Interviewer: The target is a bacterial gamma-glutamylcyclotransferase.

Target sequence: MDGERQPSKENTAGILRLFVYGTLKRGCWNHDRFCRGVLSVEEAVVRGRLYEMPSGIPVLQVPEEDILARGTADPLADVATQARFARDLASILEPVPESATTGDCGPVYGELLTFDDPETRLPAIDRLEGFHPGGPSLYRRVLVPVKLDGAAFPAWLYAGQPARSDRLLLPFGSWPP

Starting minibinder: MKKTLEEKLKEIEERFKKLSPENQKKFLEFVKFLIENPEFVINKVFYKRFPKYPTEEEYIDGALDLMLDMLEVLENQ

A model of the two together, with the target as the first chain:
Amino acid sequence: MDGERQPSKENTAGILRLFVYGTLKRGCWNHDRFCRGVLSVEEAVVRGRLYEMPSGIPVLQVPEEDILARGTADPLADVATQARFARDLASILEPVPESATTGDCGPVYGELLTFDDPETRLPAIDRLEGFHPGGPSLYRRVLVPVKLDGAAFPAWLYAGQPARSDRLLLPFGSWPP
Amino acid sequence: MKKTLEEKLKEIEERFKKLSPENQKKFLEFVKFLIENPEFVINKVFYKRFPKYPTEEEYIDGALDLMLDMLEVLENQ
């Protein structure tokens, strides 16, 4: 029936939310190649510190207390984890955490991408980012609260490890600067 | 100014030697990943040049930068 979603296009545990702050943003170099078929792209904010590597690549560091979960090799399990924390955040009556300046963290501006194909999408973007659970990785994929329109939603993102401060801080929280 | 390829190689050697045996193994696994996945280097370091590819020397330089990044990760764990 034309007015009802088909079962094969609806996955009740299959909605991936990914926060991006670098080359995967709309209008940036990797978006068109890796984000074809994205359902929505919305401006959003995460708490952290944004750095630029000497090569020009952005690296986001997030407060450890904001990490809700760590990525695995199983995209459906990770989407299920995302969905569980979405319910937990929605059940909290307190205001969402404000951007904190403690420890020099502040707002980092990026985009919340929504996909309905996590089984293919998440491994492809993990490969682009070099994330390998159980192996050496430049980045960790973590689930954190992301602020959108005054509310918090859990989303996956690729964060840097804690590092010595040889990297260039981007003081306004956006890339490119 | 920017480091030369020779300077990057020397720095990598010096820092690699200081890693624990476990982290040396992880570093070598990462180098193997870079060798096996040249598109990772292209997409991560040379995205502005797309669809033009770097020269071999430029590619090696970018791969060494990623190796220096992995050393920083391993040194802080």
């Amino acid at each position: 029936m034309d007015g009802e979603r088909q079962p094969s296009k609806e996955n009740t545990a299959g909605i991936l939310r990914l926060f991006v702050y670098g080359t995967l943003k709309r209008g940036c170099w990797n978006h068109d190649r890796f984000c074809r078929g994205v359902l929505s792209v919305e401006e959003a904010v995460v708490r952290g510190r944004l750095y630029e590597m000497p090569s020009g690549i952005p690296v986001l560091q997030v407060p450890e207390e904001d990490i809700l979960a760590r990525g695995t090799a199983d995209p459906l399990a990770d989407v299920a984890t995302q969905a569980r924390f979405a319910r937990d955040l929605a059940s909290i009556l307190e205001p969402v955490p404000e951007s904190a300046t403690t420890g020099d963290c502040g707002p980092v501006y990026g985009e919340l991408l929504t996909f309905d194909d996590p089984e293919t999408r998440l491994p492809a973007i993990d490969r682009l980012e070099g994330f390998h659970p159980g192996g050496p990785s430049l980045y960790r994929r973590v689930l954190v609260p992301v602020k959108l329109d005054g509310a918090a939603f859990p989303a996956w993102l690729y964060a840097g490890q804690p590092a010595r401060s040889d990297r260039l801080l981007l003081p306004f929280g956006s890339w490119p600067p | 100014m920017k480091k030369t390829l020779e300077e990057k190689l020397k720095e990598i050697e010096e820092r690699f030697k200081k890693l624990s045996p476990e982290n040396q193994k992880k570093f070598l696994e990462f180098v193997k990943f870079l060798i096996e996945n040249p598109e990772f280097v292209i997409n991560k370091v040379f995205y502005k040049r797309f669809p033009k590819y770097p020269t071999e020397e430029e590619y090696i330089d970018g791969a060494l930068d990623l190796m220096l990044d992995m050393l920083e990760v391993l040194e802080n764990q």

Designer: Every structure and outcome here is a computed prediction, with nothing measured in a lab.

Interviewer: Is the binder swap F50P tolerated without loss of predicted affinity?

Designer: Yes, predicted affinity even improves, and this becomes the working design. F50, in a loop, rests against target R33, whereas proline makes no lasting target contact. Elsewhere, binder K44 and N76 gain hydrogen bonds to target Y139 and P162 respectively, though some packing is lost. Proline restricts the backbone, so it may help by shaping the loop.

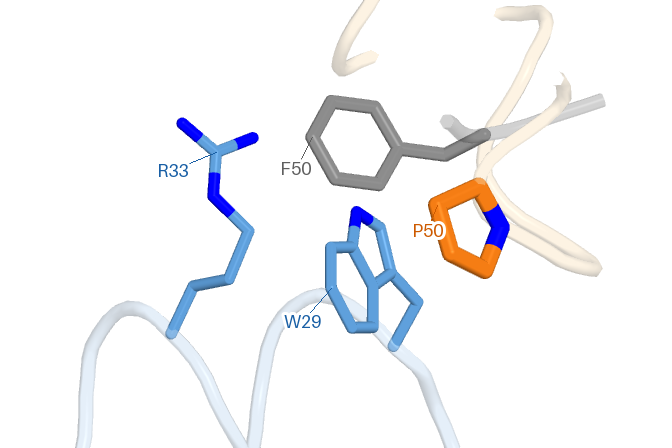
F50P near target W29 and R33, with the old side chain gray, the new one orange and target residues blue. These views use one predicted model apiece and draw its polar contacts as dashes; the discussion ignores those that don't recur across predictions.

Interviewer: Do L68W and E75D bring stronger predicted binding?

Designer: No, modelled binding weakens, so neither is kept. In helix 4, L68 lies against target P54 and E75 forms a salt bridge with target R164. Tryptophan only grazes target D166, and the shorter aspartate loses the bridge. Either loss could be responsible.

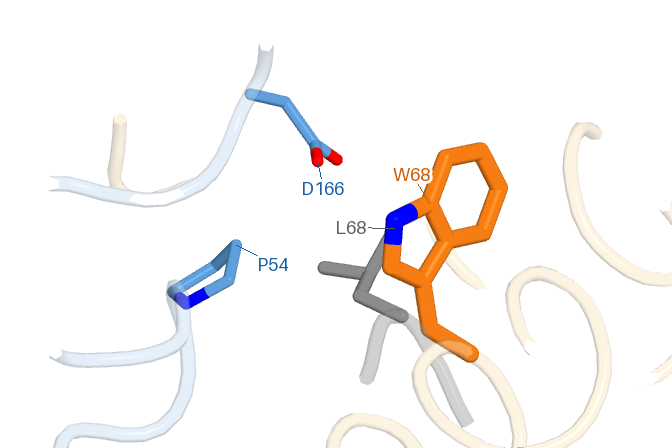
L68W with target P54 and D166.

Interviewer: Would D65L with E72V change predicted binding?

Designer: Yes, the design is predicted to bind more strongly, and both swaps carry forward. These helix 4 positions keep their target partners: S55 for position 65, and M53 and P54 for position 72. Hydrophobic side chains plausibly suit this uncharged patch better than acids, which are costly to remove from water, but neither swap can be credited alone.

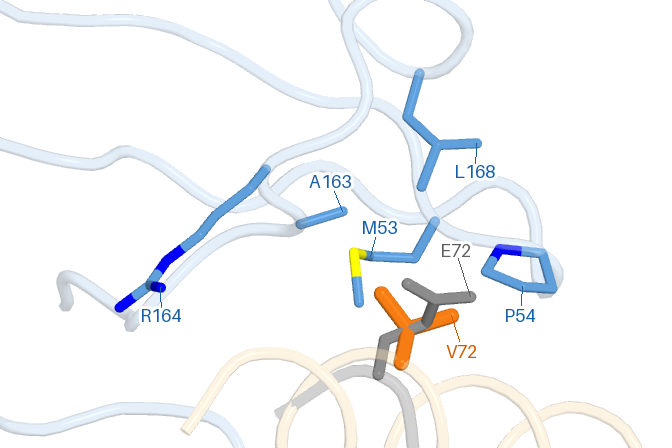
E72V among target M53, P54, A163, R164 and L168.

Interviewer: Would Y47G with K48G count as affinity maturation in the predictions?

Designer: No, computed affinity stays about flat, and the working design stands. In the binder's loop, Y47 contacts target T23 and W175 and shares a backbone hydrogen bond with target W29, which binder K48 only brushes. The glycines make glancing contacts, while binder N43 gains a backbone hydrogen bond to that tryptophan. The large side chains appear dispensable.

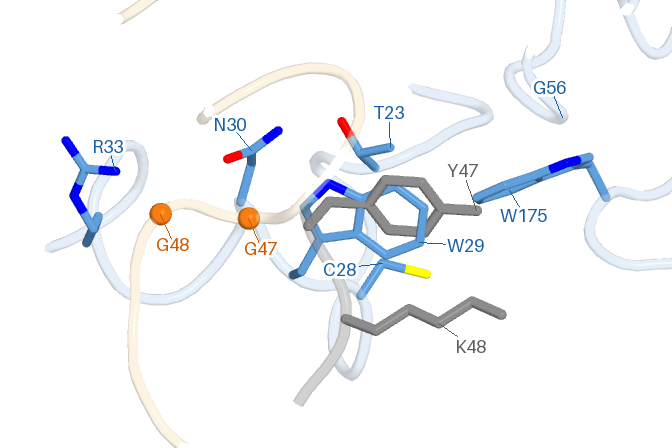
Y47G and K48G beside target T23, W29, N30, R33 and W175.

Interviewer: Do N43F and M70D weaken or strengthen the modelled grip?

Designer: They greatly weaken it in the prediction and are dropped. In helix 3, N43 hydrogen-bonds to target R33 and touches target F34 and L128; phenylalanine loses that bond and the L128 contact. In helix 4, M70 lies against target S137 and L138, while aspartate hardly reaches the leucine. Both the missing hydrogen bond and a charge beside a hydrophobic residue could hurt.

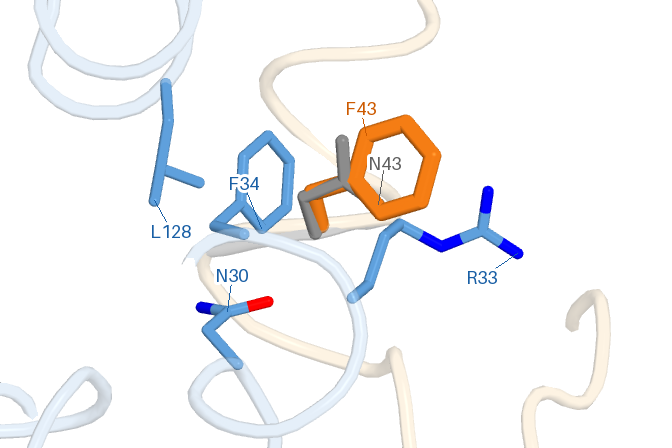
N43F with target N30, R33, F34 and L128.

Interviewer: Are L66M and V72K tolerated without loss of predicted affinity?

Designer: No, predicted affinity falls sharply, so both are discarded. In helix 4, methionine actually meets target I57 and L138 more fully than L66 does. Lysine keeps contact with target M53 but trades target P54 for R167. Placing a positive charge near that arginine may be costly, though this pair cannot establish it.

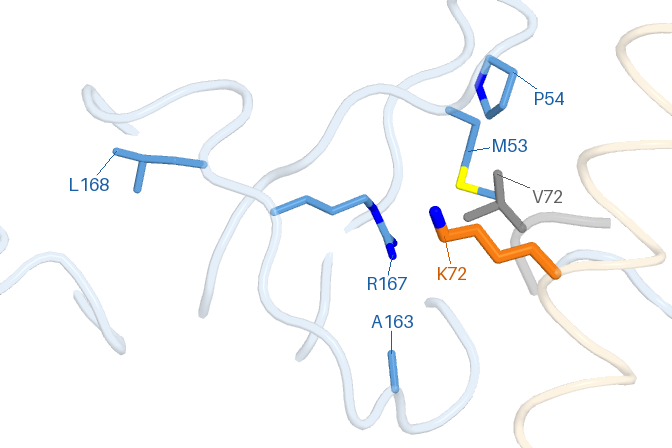
V72K among target M53, P54, R167 and L168.

Interviewer: Do R49E and V73W produce stronger computed binding?

Designer: No, it is predicted to weaken, and the working design stays. The binder's loop residue R49 touches target G27 and W29 and forms a salt bridge with target D32. Glutamate loses these contacts, perhaps repelled by the aspartate. Tryptophan in helix 4 gains packing against target G160 and Q161, but its own effect is unresolved.

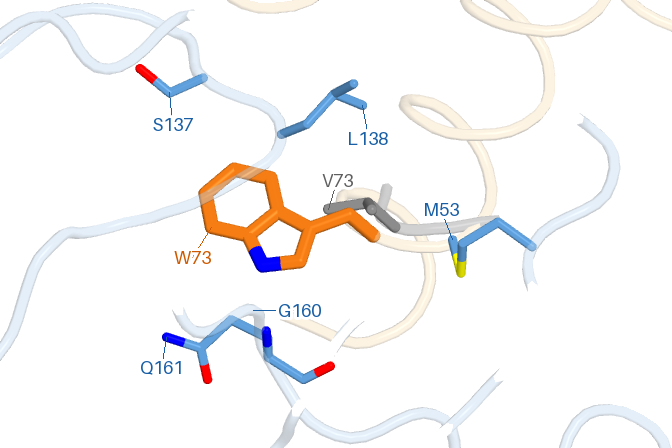
V73W near target M53, L138, G160 and Q161.

Interviewer: Would Y47G, K48G, E56K and M70I together make any difference to predicted binding?

Designer: Yes, modelled binding is stronger, and all four enter the working design. G47 now makes backbone hydrogen bonds with target W29 and N30, G48 with target W29, and binder R49 bonds to the backbone of target G27. In helix 4, position 56 has no persistent contact before or after, and I70 keeps target L138 while losing S137. Glycine may let the loop fit closer, but the glycine pair alone makes little difference, so E56K, M70I or both seem to be involved.

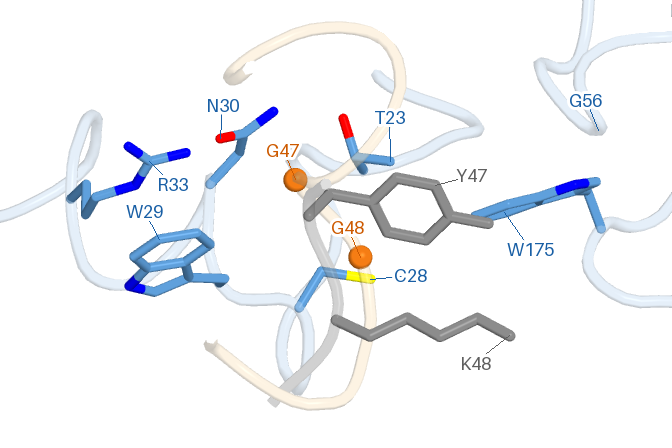
Y47G and K48G with target C28, W29, N30 and R33.

Interviewer: Would N43Y with L66Q be expected to mature affinity?

Designer: No, predicted affinity erodes severely, and neither is kept. Tyrosine still hydrogen-bonds to target R33 but loses target L128, and binder G47 loses its backbone bonds. Glutamine, like L66, only skims target S55 and I57. Both designs with a ring at binder position 43 fare badly, suggesting that bulk fits poorly there, although each includes another swap.

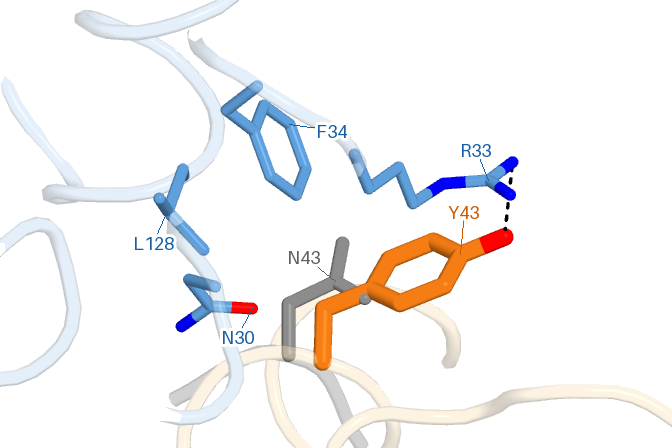
N43Y beside target N30, R33, F34 and L128.

Interviewer: Do Y53E and L66Y loosen or tighten the predicted grip?

Designer: They tighten it in the prediction, and both carry forward. Where L66 makes only light contact, tyrosine settles against target I57 and L138. Binder position 53, in the loop, touches target W29 as either tyrosine or glutamate. Binder F30 also gains contact with target P136 and S137. Fuller coverage of hydrophobic surface is a plausible reason, but the swaps are not separated.

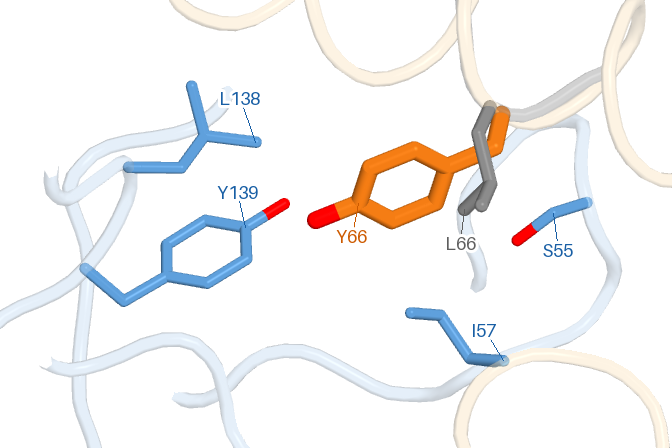
L66Y among target S55, I57, L138 and Y139.

Interviewer: Is V72Y tolerated at no cost to computed affinity?

Designer: No, the predicted loss is large, so valine stays. V72 nestles against target M53, P54 and L168, whereas tyrosine leaves them for target A163. Farther away, binder G47 loses its backbone bond to target N30. The ring may be too large for the space valine occupies.

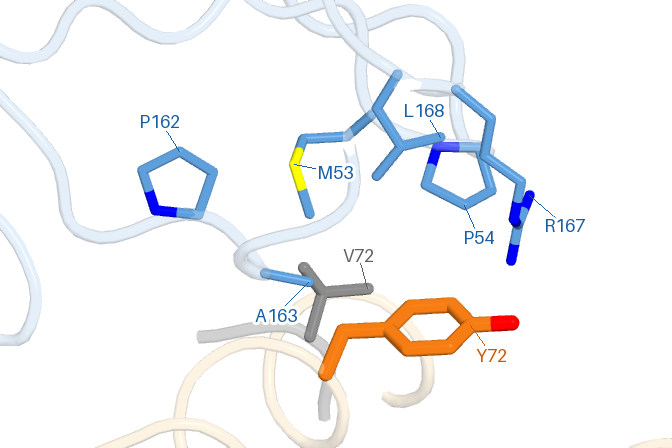
V72Y with target M53, P54, A163 and L168.

Interviewer: Does pairing G48K with V72Y give stronger predicted binding than the working design?

Designer: No, modelled binding is far weaker, and both are dropped. Lysine reaches target W175 but gives up glycine's backbone bond with target W29. This time tyrosine keeps valine's partners, yet binder L65, V73 and N76 each lose packing. That again suggests that a ring here disturbs the fit around it.

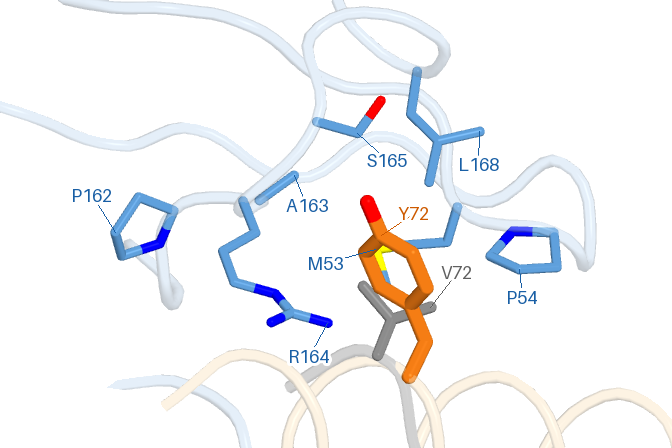
V72Y among target M53, P54, A163, R164 and L168.

Interviewer: Would K44Y and L65A alter predicted binding?

Designer: Yes, the design is expected to bind much more weakly and is set aside. K44, in helix 3, forms a salt bridge with target E129 and hydrogen-bonds to its backbone. Tyrosine touches target I57 and L138 but supplies neither interaction. Alanine loses leucine's contacts with target P54 and S55, and the binder shifts position. Lost charge pairing and lost packing could both contribute.

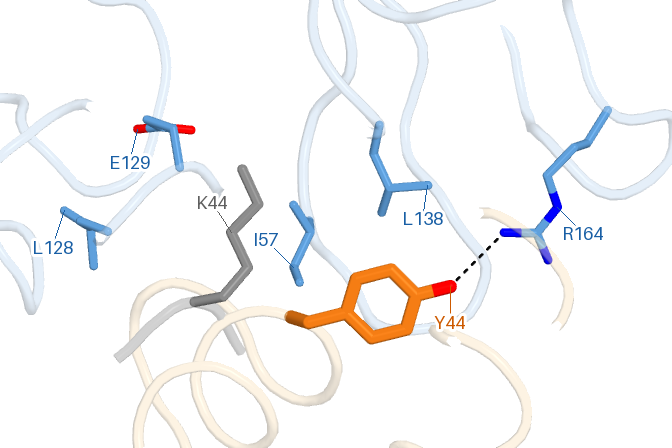
K44Y near target I57, E129 and L138.

Interviewer: Would F30A with D69P qualify as affinity maturation in the predictions?

Designer: No, computed affinity drops steeply, and neither is kept. F30, in helix 2, covers target P136, S137 and L138. D69, in helix 4, touches target M53 and hydrogen-bonds to target S55. The variant cannot be placed reliably on the target, so its contacts are unknown. Alanine removes a broad hydrophobic surface and proline tends to break helices, making either a possible cause.

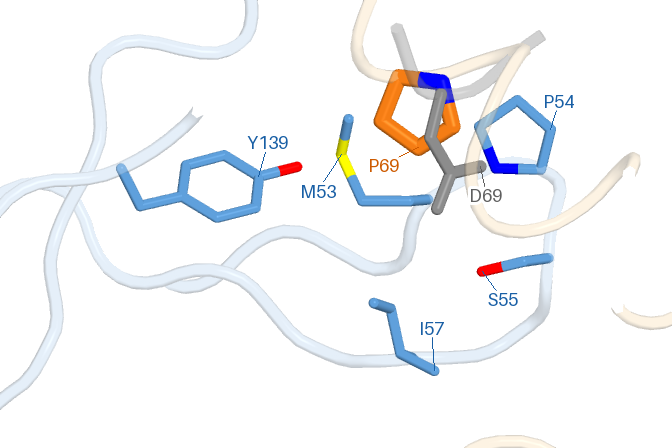
D69P, with the variant laid onto the working design's pose, near target M53, P54 and S55.

Interviewer: Does E53K strengthen or weaken the modelled hold?

Designer: It greatly weakens the predicted hold, so glutamate stays. E53 leans against target W29, while lysine finds no stable partner. Binder F30 also loses target S137 and L138, and binder K44 loses its bond to the backbone of target E129. Since tyrosine also serves at position 53, a negative charge may not be essential. The contacts do not fully explain so large an effect.

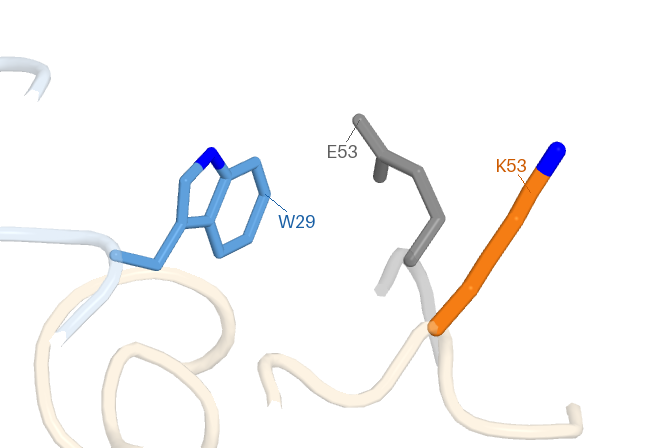
E53K beside target W29.

Interviewer: Are F33W, L65Q, Y66N and L68D tolerated with predicted affinity intact?

Designer: No, predicted affinity falls heavily, and all four are discarded. In helix 2, tryptophan adds target R127 and G130 to phenylalanine's contact with target H132. In helix 4, Q65 leaves target P54 and S55 for R164, N66 loses target I57, and D68 loses target P54. The binder also shifts. Making this helix face polar may undo its packing, though no swap is isolated.

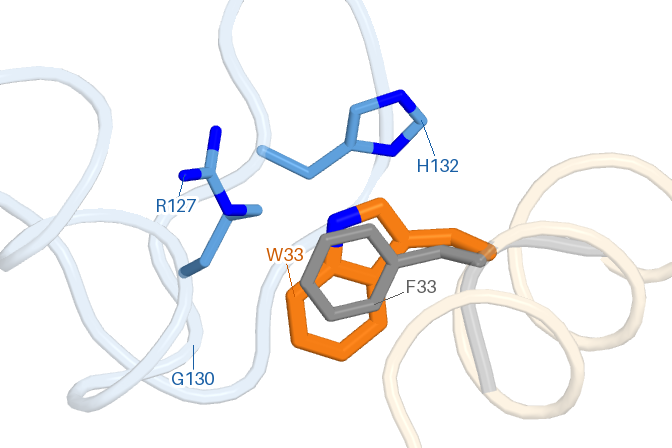
F33W, with the old binder laid onto the new pose, near target R127, G130 and H132.

Interviewer: Does R49N lead to stronger predicted binding?

Designer: No, computed binding weakens, so arginine stays. R49 hydrogen-bonds to the backbone of target R26 and G27 and lies along target G27 and C28. Asparagine bonds to target D32 instead, and binder N43 and K44 lose some contacts. Arginine's reach and hydrogen-bond donors seem useful here, which also fits the design containing R49E.

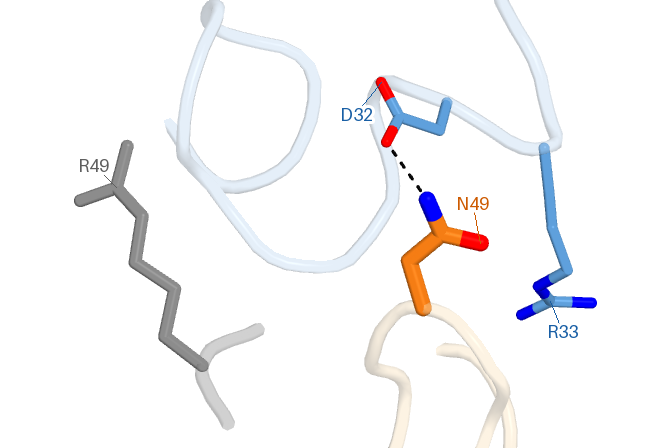
R49N, with the old binder laid onto the new pose, near target D32 and R33.

Interviewer: Would F30Y and L65Y leave predicted binding any different?

Designer: Yes, it is far weaker in the prediction, and neither is kept. Both tyrosines retain their predecessors' target partners: P136, S137 and L138 for position 30, and P54 and S55 for position 65. However, binder N43 loses packing against target F34 and L128, and binder K44 loses its bond to the backbone of target E129. Local contacts do not explain the result; added bulk may unsettle helix 3 indirectly.

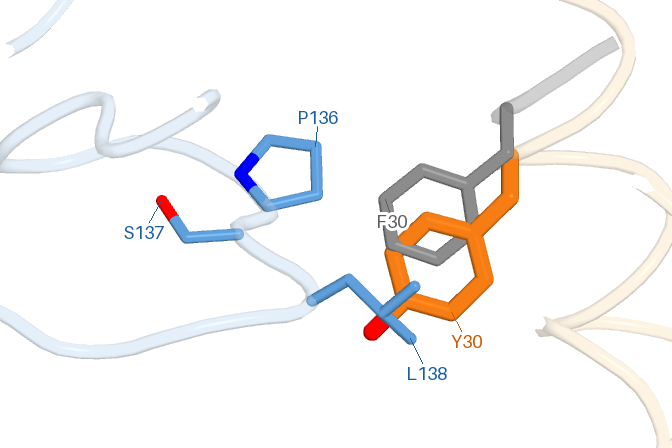
F30Y with target P136, S137 and L138.

Interviewer: Which design is best overall?

Designer: The one carrying Y47G, K48G, F50P, Y53E, E56K, D65L, L66Y, M70I and E72V. It is predicted to bind far better than the start, with a confidently modelled interface.

Final sequence: MKKTLEEKLKEIEERFKKLSPENQKKFLEFVKFLIENPEFVINKVFGGRPPKEPTKEEYIDGALLYMLDILVVLENQ

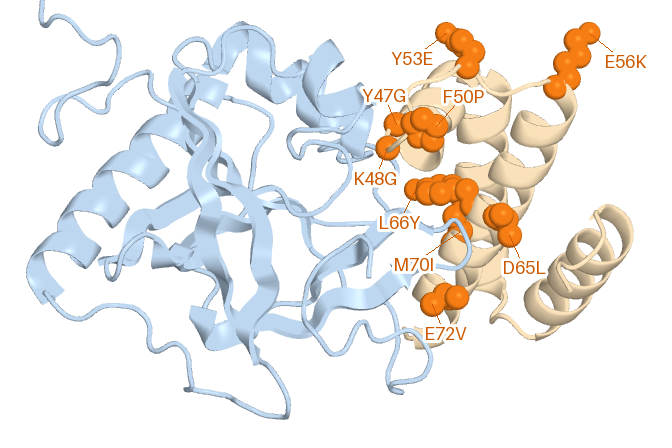
The whole final complex, with the target pale blue, the binder pale orange and side chains that differ from the start as orange spheres.

Interviewer: What does this target want from a binder?

Designer: The predictions favor a largely hydrophobic face on helix 4. Binder L65, L68 and a compact V72 gather around target P54, while binder Y66, I70 and V73 meet target L138, joined by F30 from helix 2.

They also favor specific polar partners: binder N43 with target R33, a positive K44 with target E129, and D69 with target S55. In the binder's loop, they favor glycines at 47 and 48 for backbone pairing around target W29, a long hydrogen-bond donor at 49, proline at 50, and a residue at 53 that stays against that tryptophan.

The clearest things to avoid, from single swaps, are tyrosine at 72, lysine at 53 and asparagine at 49. With less certainty, because the swaps come in combination, the predictions also disfavor rings at 43, 44 and 65, replacing F30, proline at 69, and polar or charged replacements along the hydrophobic face of helix 4.